A glutamate in a loop of the target, a winged helix-turn-helix transcriptional regulator from Pseudomonadota, sat ringed by hydrogen bonds from a 115-residue nanobody. A script then mutated that nanobody, building each candidate on the best design so far. Every structure and effect described here was computed, and none was confirmed by experiment.

Target sequence: MKAIAHPLRLKILCVLGEDQVSVQEIVEAVGTSQSNISQHLAILRDKGILSARKDANRVFYRVSDRRTLRLILLMREVFCGIPAPT

Starting nanobody: QVQLVESGGGLVQAGGSLRLSCAASGFTVSTITMYWYRQAPGKEREWVAAIYSRLRSEEYADSVKGRFTISRDNAKNTVYLQMNSLKPEDTAVYYCYVYRLKDYWGQGTQVTVSA

Structure prediction before any mutation:
């Protein structure tokens, strides 16, 4: 739980959901520096929450497995308000 | 560029059935969670159903469980909402929704259920 208690890492997980997203897309959606995003992605990967895949010059992240995804989607619903229609 | 286009709405008698369609472009419906919402006159928009990709499951609001079924056709990149045993209280504009880096809503399709 500590790995996802940080506000920025929580926002990253909300952005991902079930999707596979490039680092550049995460940076655009979250709105901070690429180096800051890369640091938090590395933490989530090292804890086994995310996995990374390289495709040519791009790196893509997603939630690592179905059990972890189930937990993240429950958290997303409770804490992130996604989808949060206005 | 993400687009969602709903269709299939209309006027139907109570007890009737209707199938809504949400044609998606700019992303693949089979790789992401897709949602249906609705908004009745004078009410806030409310969640109706979700279809999960990797979890291979569906969820429904209590008010529609057993009557509505969400599904998808990956070949057509389309999500459906099959609505059976319709009631006047199901009258609303129905919206397809996806979160892909940001919120995307369709234009909505009107469903009217007469007594």
């Amino acid at each position: 739980m500590k790995a996802i208690a940080h506000p920025l890492r929580l926002k990253i997980l909300c952005v991902l959901g079930e999707d596979q997203v490039s680092v550049q897309e995460i940076v655009e959606a979250v709105g901070t520096s690429q180096s800051n995003i890369s640091q938090h992605l590395a933490i989530l990967r090292d804890k086994g929450i995310l996995s990374a895949r390289k495709d040519a010059n791009r790196v893509f992240y997603r939630v690592s497995d179905r059990r972890t995804l189930r937990l993240i989607l429950l958290m997303r619903e409770v804490f992130c308000g996604i989808p949060a229609p206005t | 560029q993400v687009q969602l286009v709903e269709s299939g709405g209309g006027l139907v008698q109570a007890g009737g059935s209707l199938r809504l369609s949400c044609a998606a472009s700019g992303f693949t419906v089979s790789t992401i969670t897709m949602y249906w919402y609705r908004q009745a006159p004078g009410k806030e928009r409310e969640w109706v159903a979700a279809i999960y990709s990797r979890l291979r499951s569906e969820e429904y609001a209590d008010s529609v469980k057993g009557r509505f079924t969400i599904s998808r056709d990956n070949a057509k990149n389309t999500v459906y909402l099959q609505m059976n045993s319709l009631k006047p209280e199901d009258t609303a504009v129905y919206y397809c929704y996806v979160y892909r880096l940001k919120d995307y809503w369709g234009q909505g399709t009107q469903v009217t259920v007469s007594a």

Residues are numbered sequentially along each chain, not by an antibody scheme. The glutamate was the target's E18, and it was bonded to the binder's T33 in CDR1 and to S53, R54 and L55 in CDR2. CDR3 lay against the target's V15, D19 and E25, among others, while the binder's Y35, R45 and W105 met the target's P83 and P85.

## Candidate 1: T33K + Y99F

With T33K + Y99F, the binder's predicted hold on the target loosened sharply. T33 had hydrogen-bonded to the target's E18, and Y99 in CDR3 had rested against the target's V15 and I82. Lysine offered a charge complementary to glutamate, but on a much longer side chain, while phenylalanine removed only a hydroxyl. The complex could not be modelled with confidence, and the two effects could not be separated.

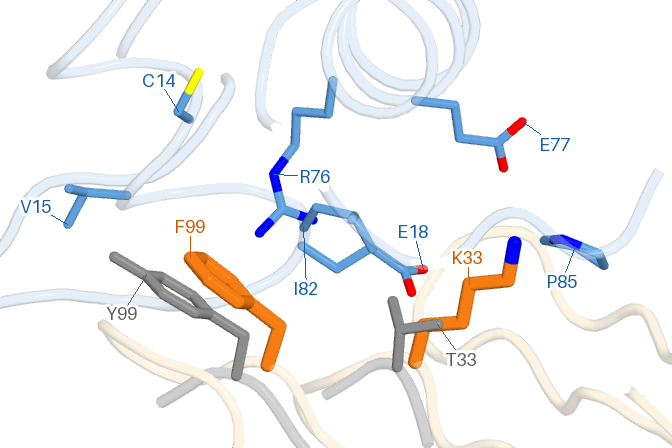
The binder's T33K + Y99F near the target's V15, E18 and I82, with old side chains in gray, new ones in orange and target residues in blue. These views use one predicted model apiece and draw its polar contacts as dashes; some don't hold up in repeat predictions, and the text doesn't count them.

## Candidate 2: R54L + Y99L

Under R54L + Y99L, predicted affinity went down steeply, and no reliable structure emerged. The binder's R54 had lain along the target's R62 and L69 and hydrogen-bonded to the backbone of V63. Leucine removed a positive charge close to R62, but its side chain could not donate a hydrogen bond. At binder position 99, leucine replaced the ring that had met the target's V15 and I82. Either loss might have mattered.

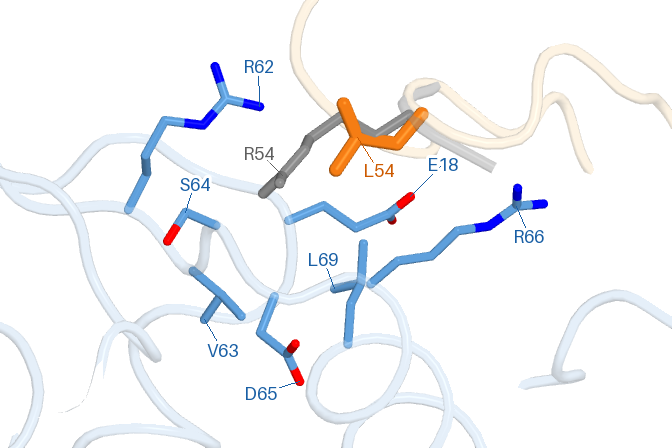
R54L beside the target's E18, R62, V63 and L69.

## Candidate 3: S53L + Y99L

The model estimated that S53L + Y99L greatly diminished binding. The binder's S53 had bonded to the target's E18 through both its backbone and its hydroxyl. Leucine would have set a bulky, greasy group beside that carboxylate, a plausible source of trouble. However, the binder's placement was uncertain, and Y99L again shared any blame.

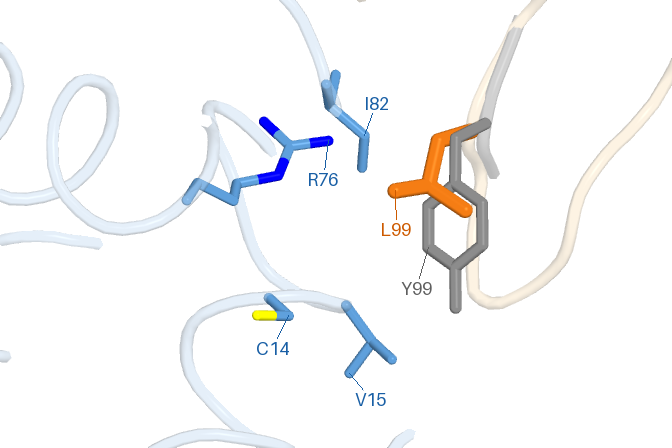
Y99L near the target's C14, V15, R76 and I82.

## Candidate 4: I32A + R100Y

I32A + R100Y pushed predicted binding downward. The binder's I32, in CDR1, had leaned on the target's D19, whereas alanine only grazed E18 and D19. In CDR3, R100 had formed salt bridges with the target's D19 and E25, and tyrosine stayed against D19 without either bridge. Both mutations plausibly weakened the grip on this acidic patch. New contacts elsewhere, including those from the binder's W47 and Y52 to the target's P83, did not make up the difference.

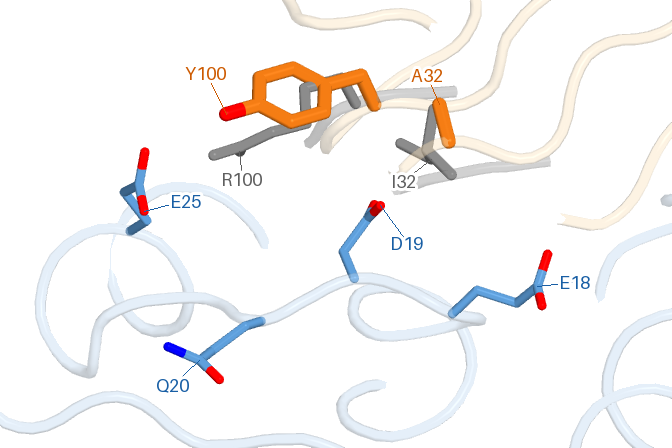
I32A + R100Y around the target's E18, D19 and E25.

## Candidate 5: T33N

T33N severely weakened binding in the prediction. Asparagine can donate a hydrogen bond, as the binder's threonine had to the target's E18, yet no dependable arrangement of the complex was found. Since the mutation came alone, it suggested that polarity was not enough here and that threonine's compact, branched shape also counted.

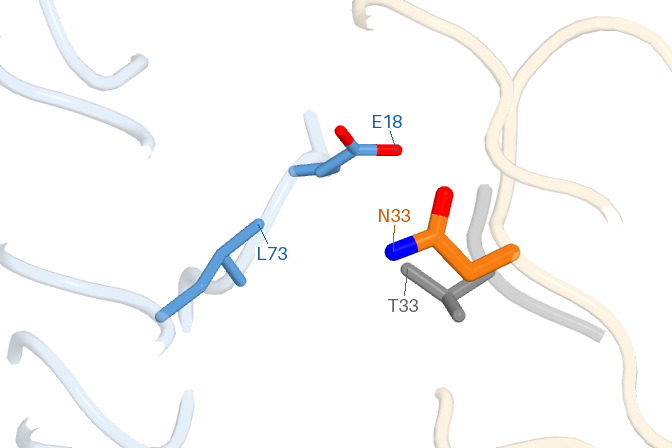
T33N next to the target's E18 and L73.

## Candidate 6: Y52F + L55S

For Y52F + L55S, the computed effect on binding was strongly unfavorable. In CDR2, Y52 had lain against the target's E18 and L73, and L55 against L69, R70 and L73. Serine gave up most of the nonpolar surface facing that target helix, and phenylalanine dropped a hydroxyl. The first seemed the bigger chemical change, but neither was tested alone and the resulting structure was too uncertain to read.

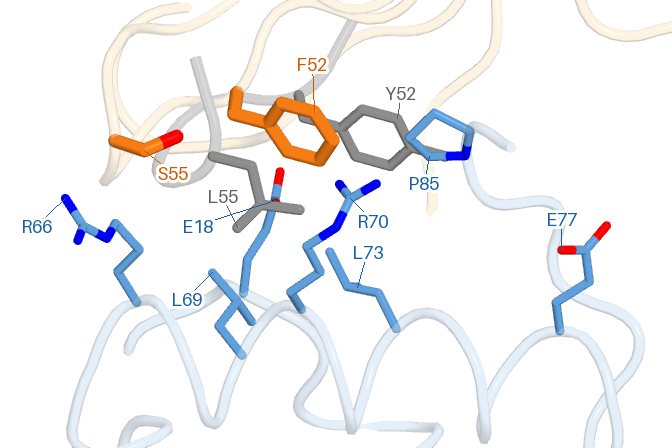
Y52F + L55S facing the target's E18, L69, R70 and L73.

## Candidate 7: Y35F + E59D

With Y35F + E59D, the modelled hold on the target tightened, and this became the best design so far. The binder's Y35, in CDR1, had touched the target's P83, and phenylalanine reached both I82 and P83, nonpolar partners suited to a plain ring. E59 in CDR2 had had no steady partner, but the shorter aspartate hydrogen-bonded to the backbone and side chain of the target's T86.

Elsewhere in the binder, W47 met the target's P83, Y52 bonded to that proline's backbone, and R54 settled against E18. These extras had also appeared in candidate 4, so they were no guarantee of a gain. Either mutation, or both, could have been responsible.

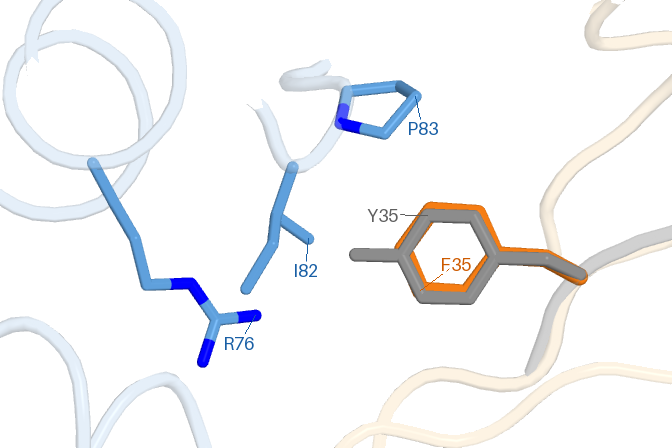
Y35F beside the target's R76, I82 and P83.

## Candidate 8: T33N + Y99F

Under T33N + Y99F, expected affinity fell far below that of the best design so far. The binder's N33 still hydrogen-bonded to the target's E18, and F99 kept tyrosine's contacts with V15 and I82. The losses were nearby: the binder's I32 left the target's D19, and Y52 came away from E18 and L73 while gaining a bond to the backbone of A84. Given candidate 5, asparagine was the likelier cause, perhaps by displacing its neighbors.

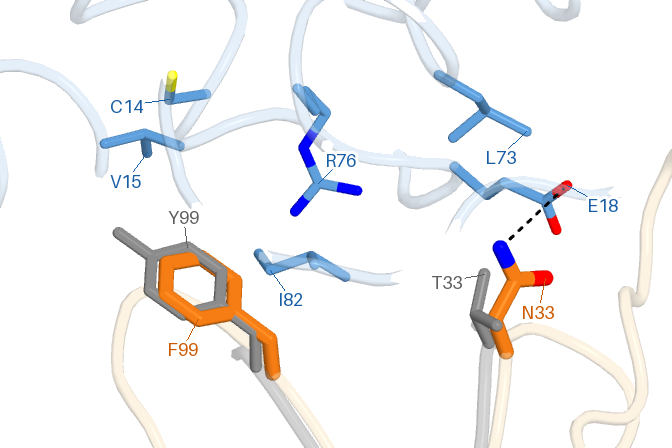
T33N + Y99F among the target's V15, E18, L73 and I82.

## Candidate 9: Y99F + R100K

The model estimated that Y99F + R100K boosted binding, and both mutations were carried forward alongside Y35F + E59D. The binder's F99 lay against the target's V15 and I82, hydrophobic residues with no obvious need for a hydroxyl. K100 kept the salt bridge to the target's D19 but lost arginine's bridge to E25. The contacts did not explain the gain, nor could it be assigned to one mutation. Still, phenylalanine was evidently acceptable here, which pointed to position 33 as the problem in candidates 1 and 8.

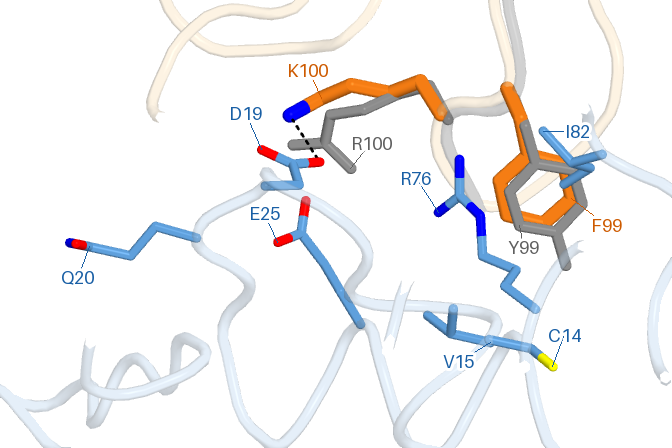
Y99F + R100K near the target's V15, D19, E25 and I82.

## Candidate 10: T33N

Tried on this updated design, T33N pushed predicted binding far downward. As in candidate 5, replacing the threonine bonded to the target's E18 left the binder without a trustworthy placement. The gains made elsewhere had apparently not relaxed the demands on this position.

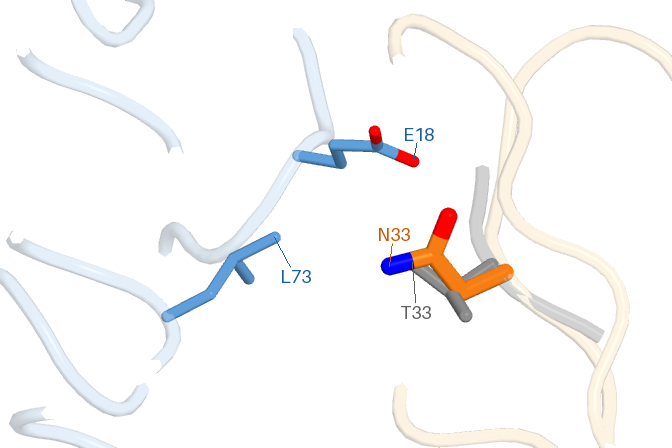
T33N with the target's E18 and L73.

## Candidate 11: S53G

S53G weakened modelled binding by a wide margin. Glycine preserved the binder's backbone hydrogen bond to the target's E18 but had no hydroxyl to supply the side-chain one. The binder's Y52 also lost its bond to the backbone of the target's P83, although T33 and L55 gained backbone bonds to the target's E18 and R66, respectively. The serine hydroxyl therefore looked important, though glycine's flexibility may also have unsettled CDR2.

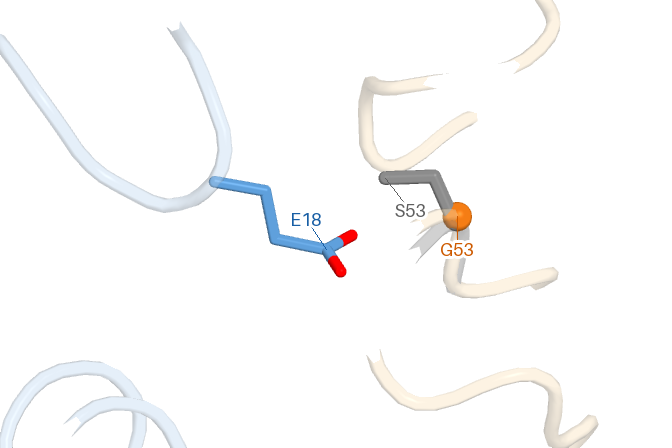
S53G next to the target's E18.

## Candidate 12: S53T + L55F

The predicted effect of S53T + L55F on binding was very unfavorable, and the docking of the two chains was left unresolved. Threonine retained a hydroxyl for the target's E18 but added a methyl group. By this stage the binder's L55 nestled among the target's R66, L69, R70, L73 and P85, where phenylalanine would have needed more room. Crowding at either position was a reasonable guess.

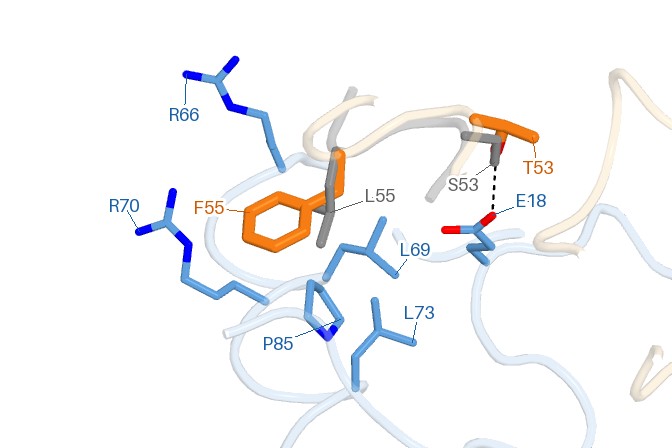
S53T + L55F amid the target's E18, R66, L69, R70, L73 and P85.

## Candidate 13: L101A

With L101A, the computed hold on the target loosened. The binder's L101, in CDR3, had stretched across the target's V21, E25 and A29, while alanine merely brushed V15 and A29. The shorter side chain probably left this partly hydrophobic surface uncovered, at a cost smaller than those seen around the target's E18.

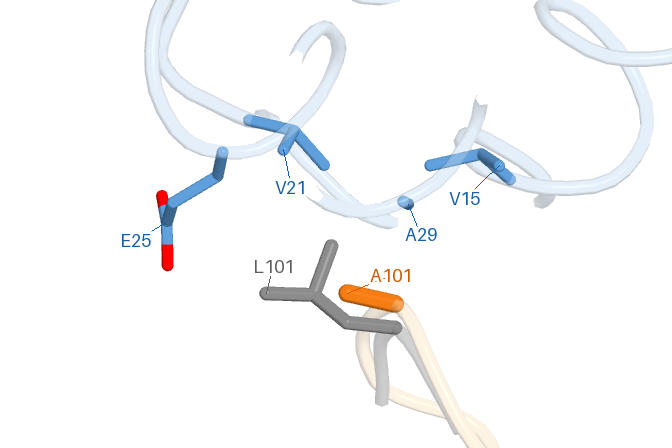
L101A opposite the target's V15, V21, E25 and A29.

## Candidate 14: I32L + T33N

Under I32L + T33N, predicted affinity dropped heavily. The binder's L32 still met the target's D19, and N33 bonded to E18 through both backbone and side chain. However, the binder's S53 lost its backbone bond to E18, and Y52 again parted from E18 and L73. New contacts from the binder's Y37 and F99 to the target's P83 and C14 did not compensate. The echo of candidate 8 suggested that asparagine disturbed CDR2, leaving the effect of I32L unknown.

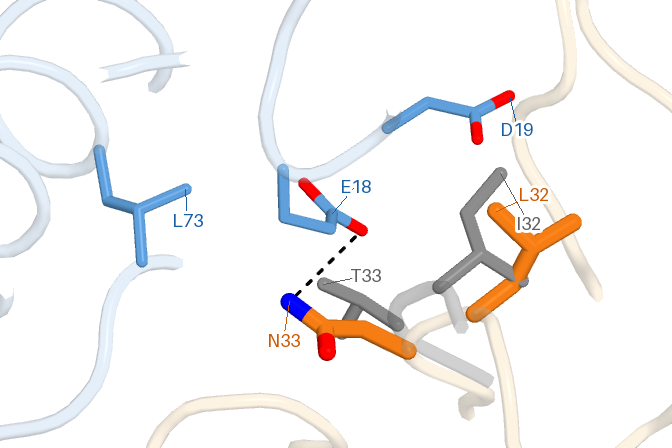
I32L + T33N beside the target's E18, D19 and L73.

## Candidate 15: I32N

The model estimated that I32N diminished binding substantially. Where isoleucine had rested on the target's D19, asparagine made only glancing contact with E18 and D19. The binder's L101 also slipped off the target's V21, although Y37 reached P83. Together with candidate 4, this suggested that position 32 benefited from nonpolar bulk despite its acidic neighbors.

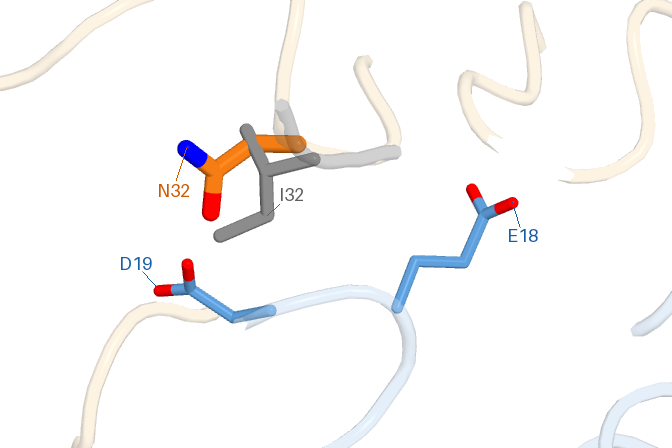
I32N near the target's E18 and D19.

## Candidate 16: S57L

S57L pushed predicted binding upward and was kept. The binder's S57, in CDR2, had made no lasting contact, and leucine lightly touched the target's R70 and P85. The framework residue Y37 also met the target's P83, as it had in candidates 14 and 15. A little extra hydrophobic cover may have helped, but such faint contacts only partly explained the gain.

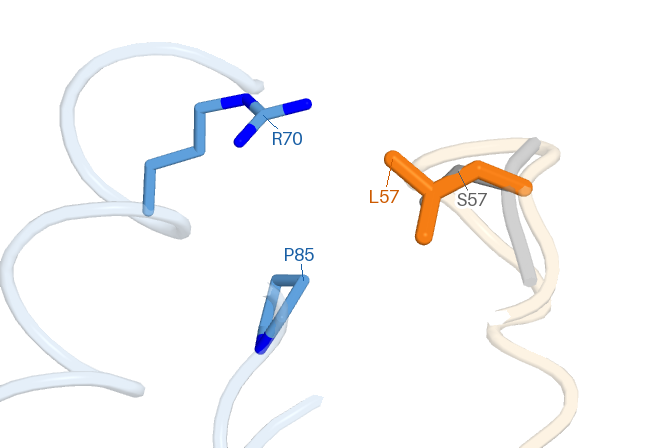
S57L beside the target's R70 and P85.

## The overall best design

Candidate 16 was the best overall, carrying Y35F + S57L + E59D + Y99F + R100K. Its interface was modelled with confidence, and its predicted binding was far better than that of the starting nanobody.

Final sequence: QVQLVESGGGLVQAGGSLRLSCAASGFTVSTITMFWYRQAPGKEREWVAAIYSRLRLEDYADSVKGRFTISRDNAKNTVYLQMNSLKPEDTAVYYCYVFKLKDYWGQGTQVTVSA

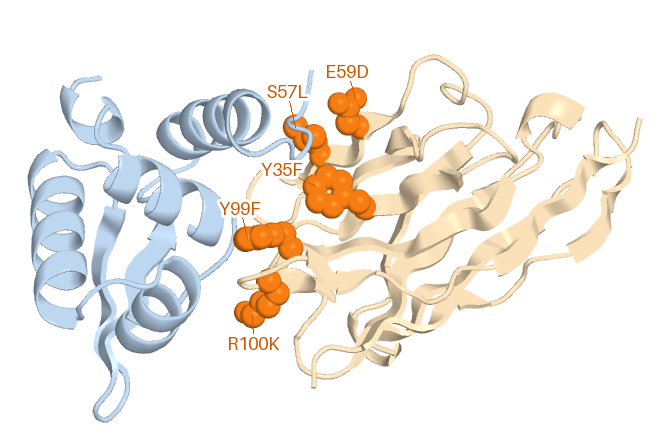
The whole final complex, with the target in pale blue, the binder in pale orange and side chains that differ from the start as orange spheres.

## What this target wants

Above all, the predictions favored an undisturbed ring of hydrogen bonds around the target's E18, with small hydroxyl side chains at binder positions 33 and 53. Every candidate that replaced T33 or S53 fared far worse, even when the new residue still bonded to E18. The binder's Y52, R54 and L55 completed this core, with leucine covering the target's L69 and L73, although those positions were only ever changed alongside another mutation.

Around the core, the predictions favored sizeable nonpolar side chains: isoleucine at binder position 32 against the target's D19, leucine at 101 over V21 and A29, and leucine at 57 near P85. The better designs also had phenylalanine at 35 and 99 flanking the target's I82, aspartate at 59 bonding to T86, and a positive charge at 100 paired with D19, though those mutations arrived in pairs. The changes to avoid, by these predictions, were asparagine at 32 or 33, glycine at 53 and alanine at 101, and extra bulk beside the target's E18 looked risky too.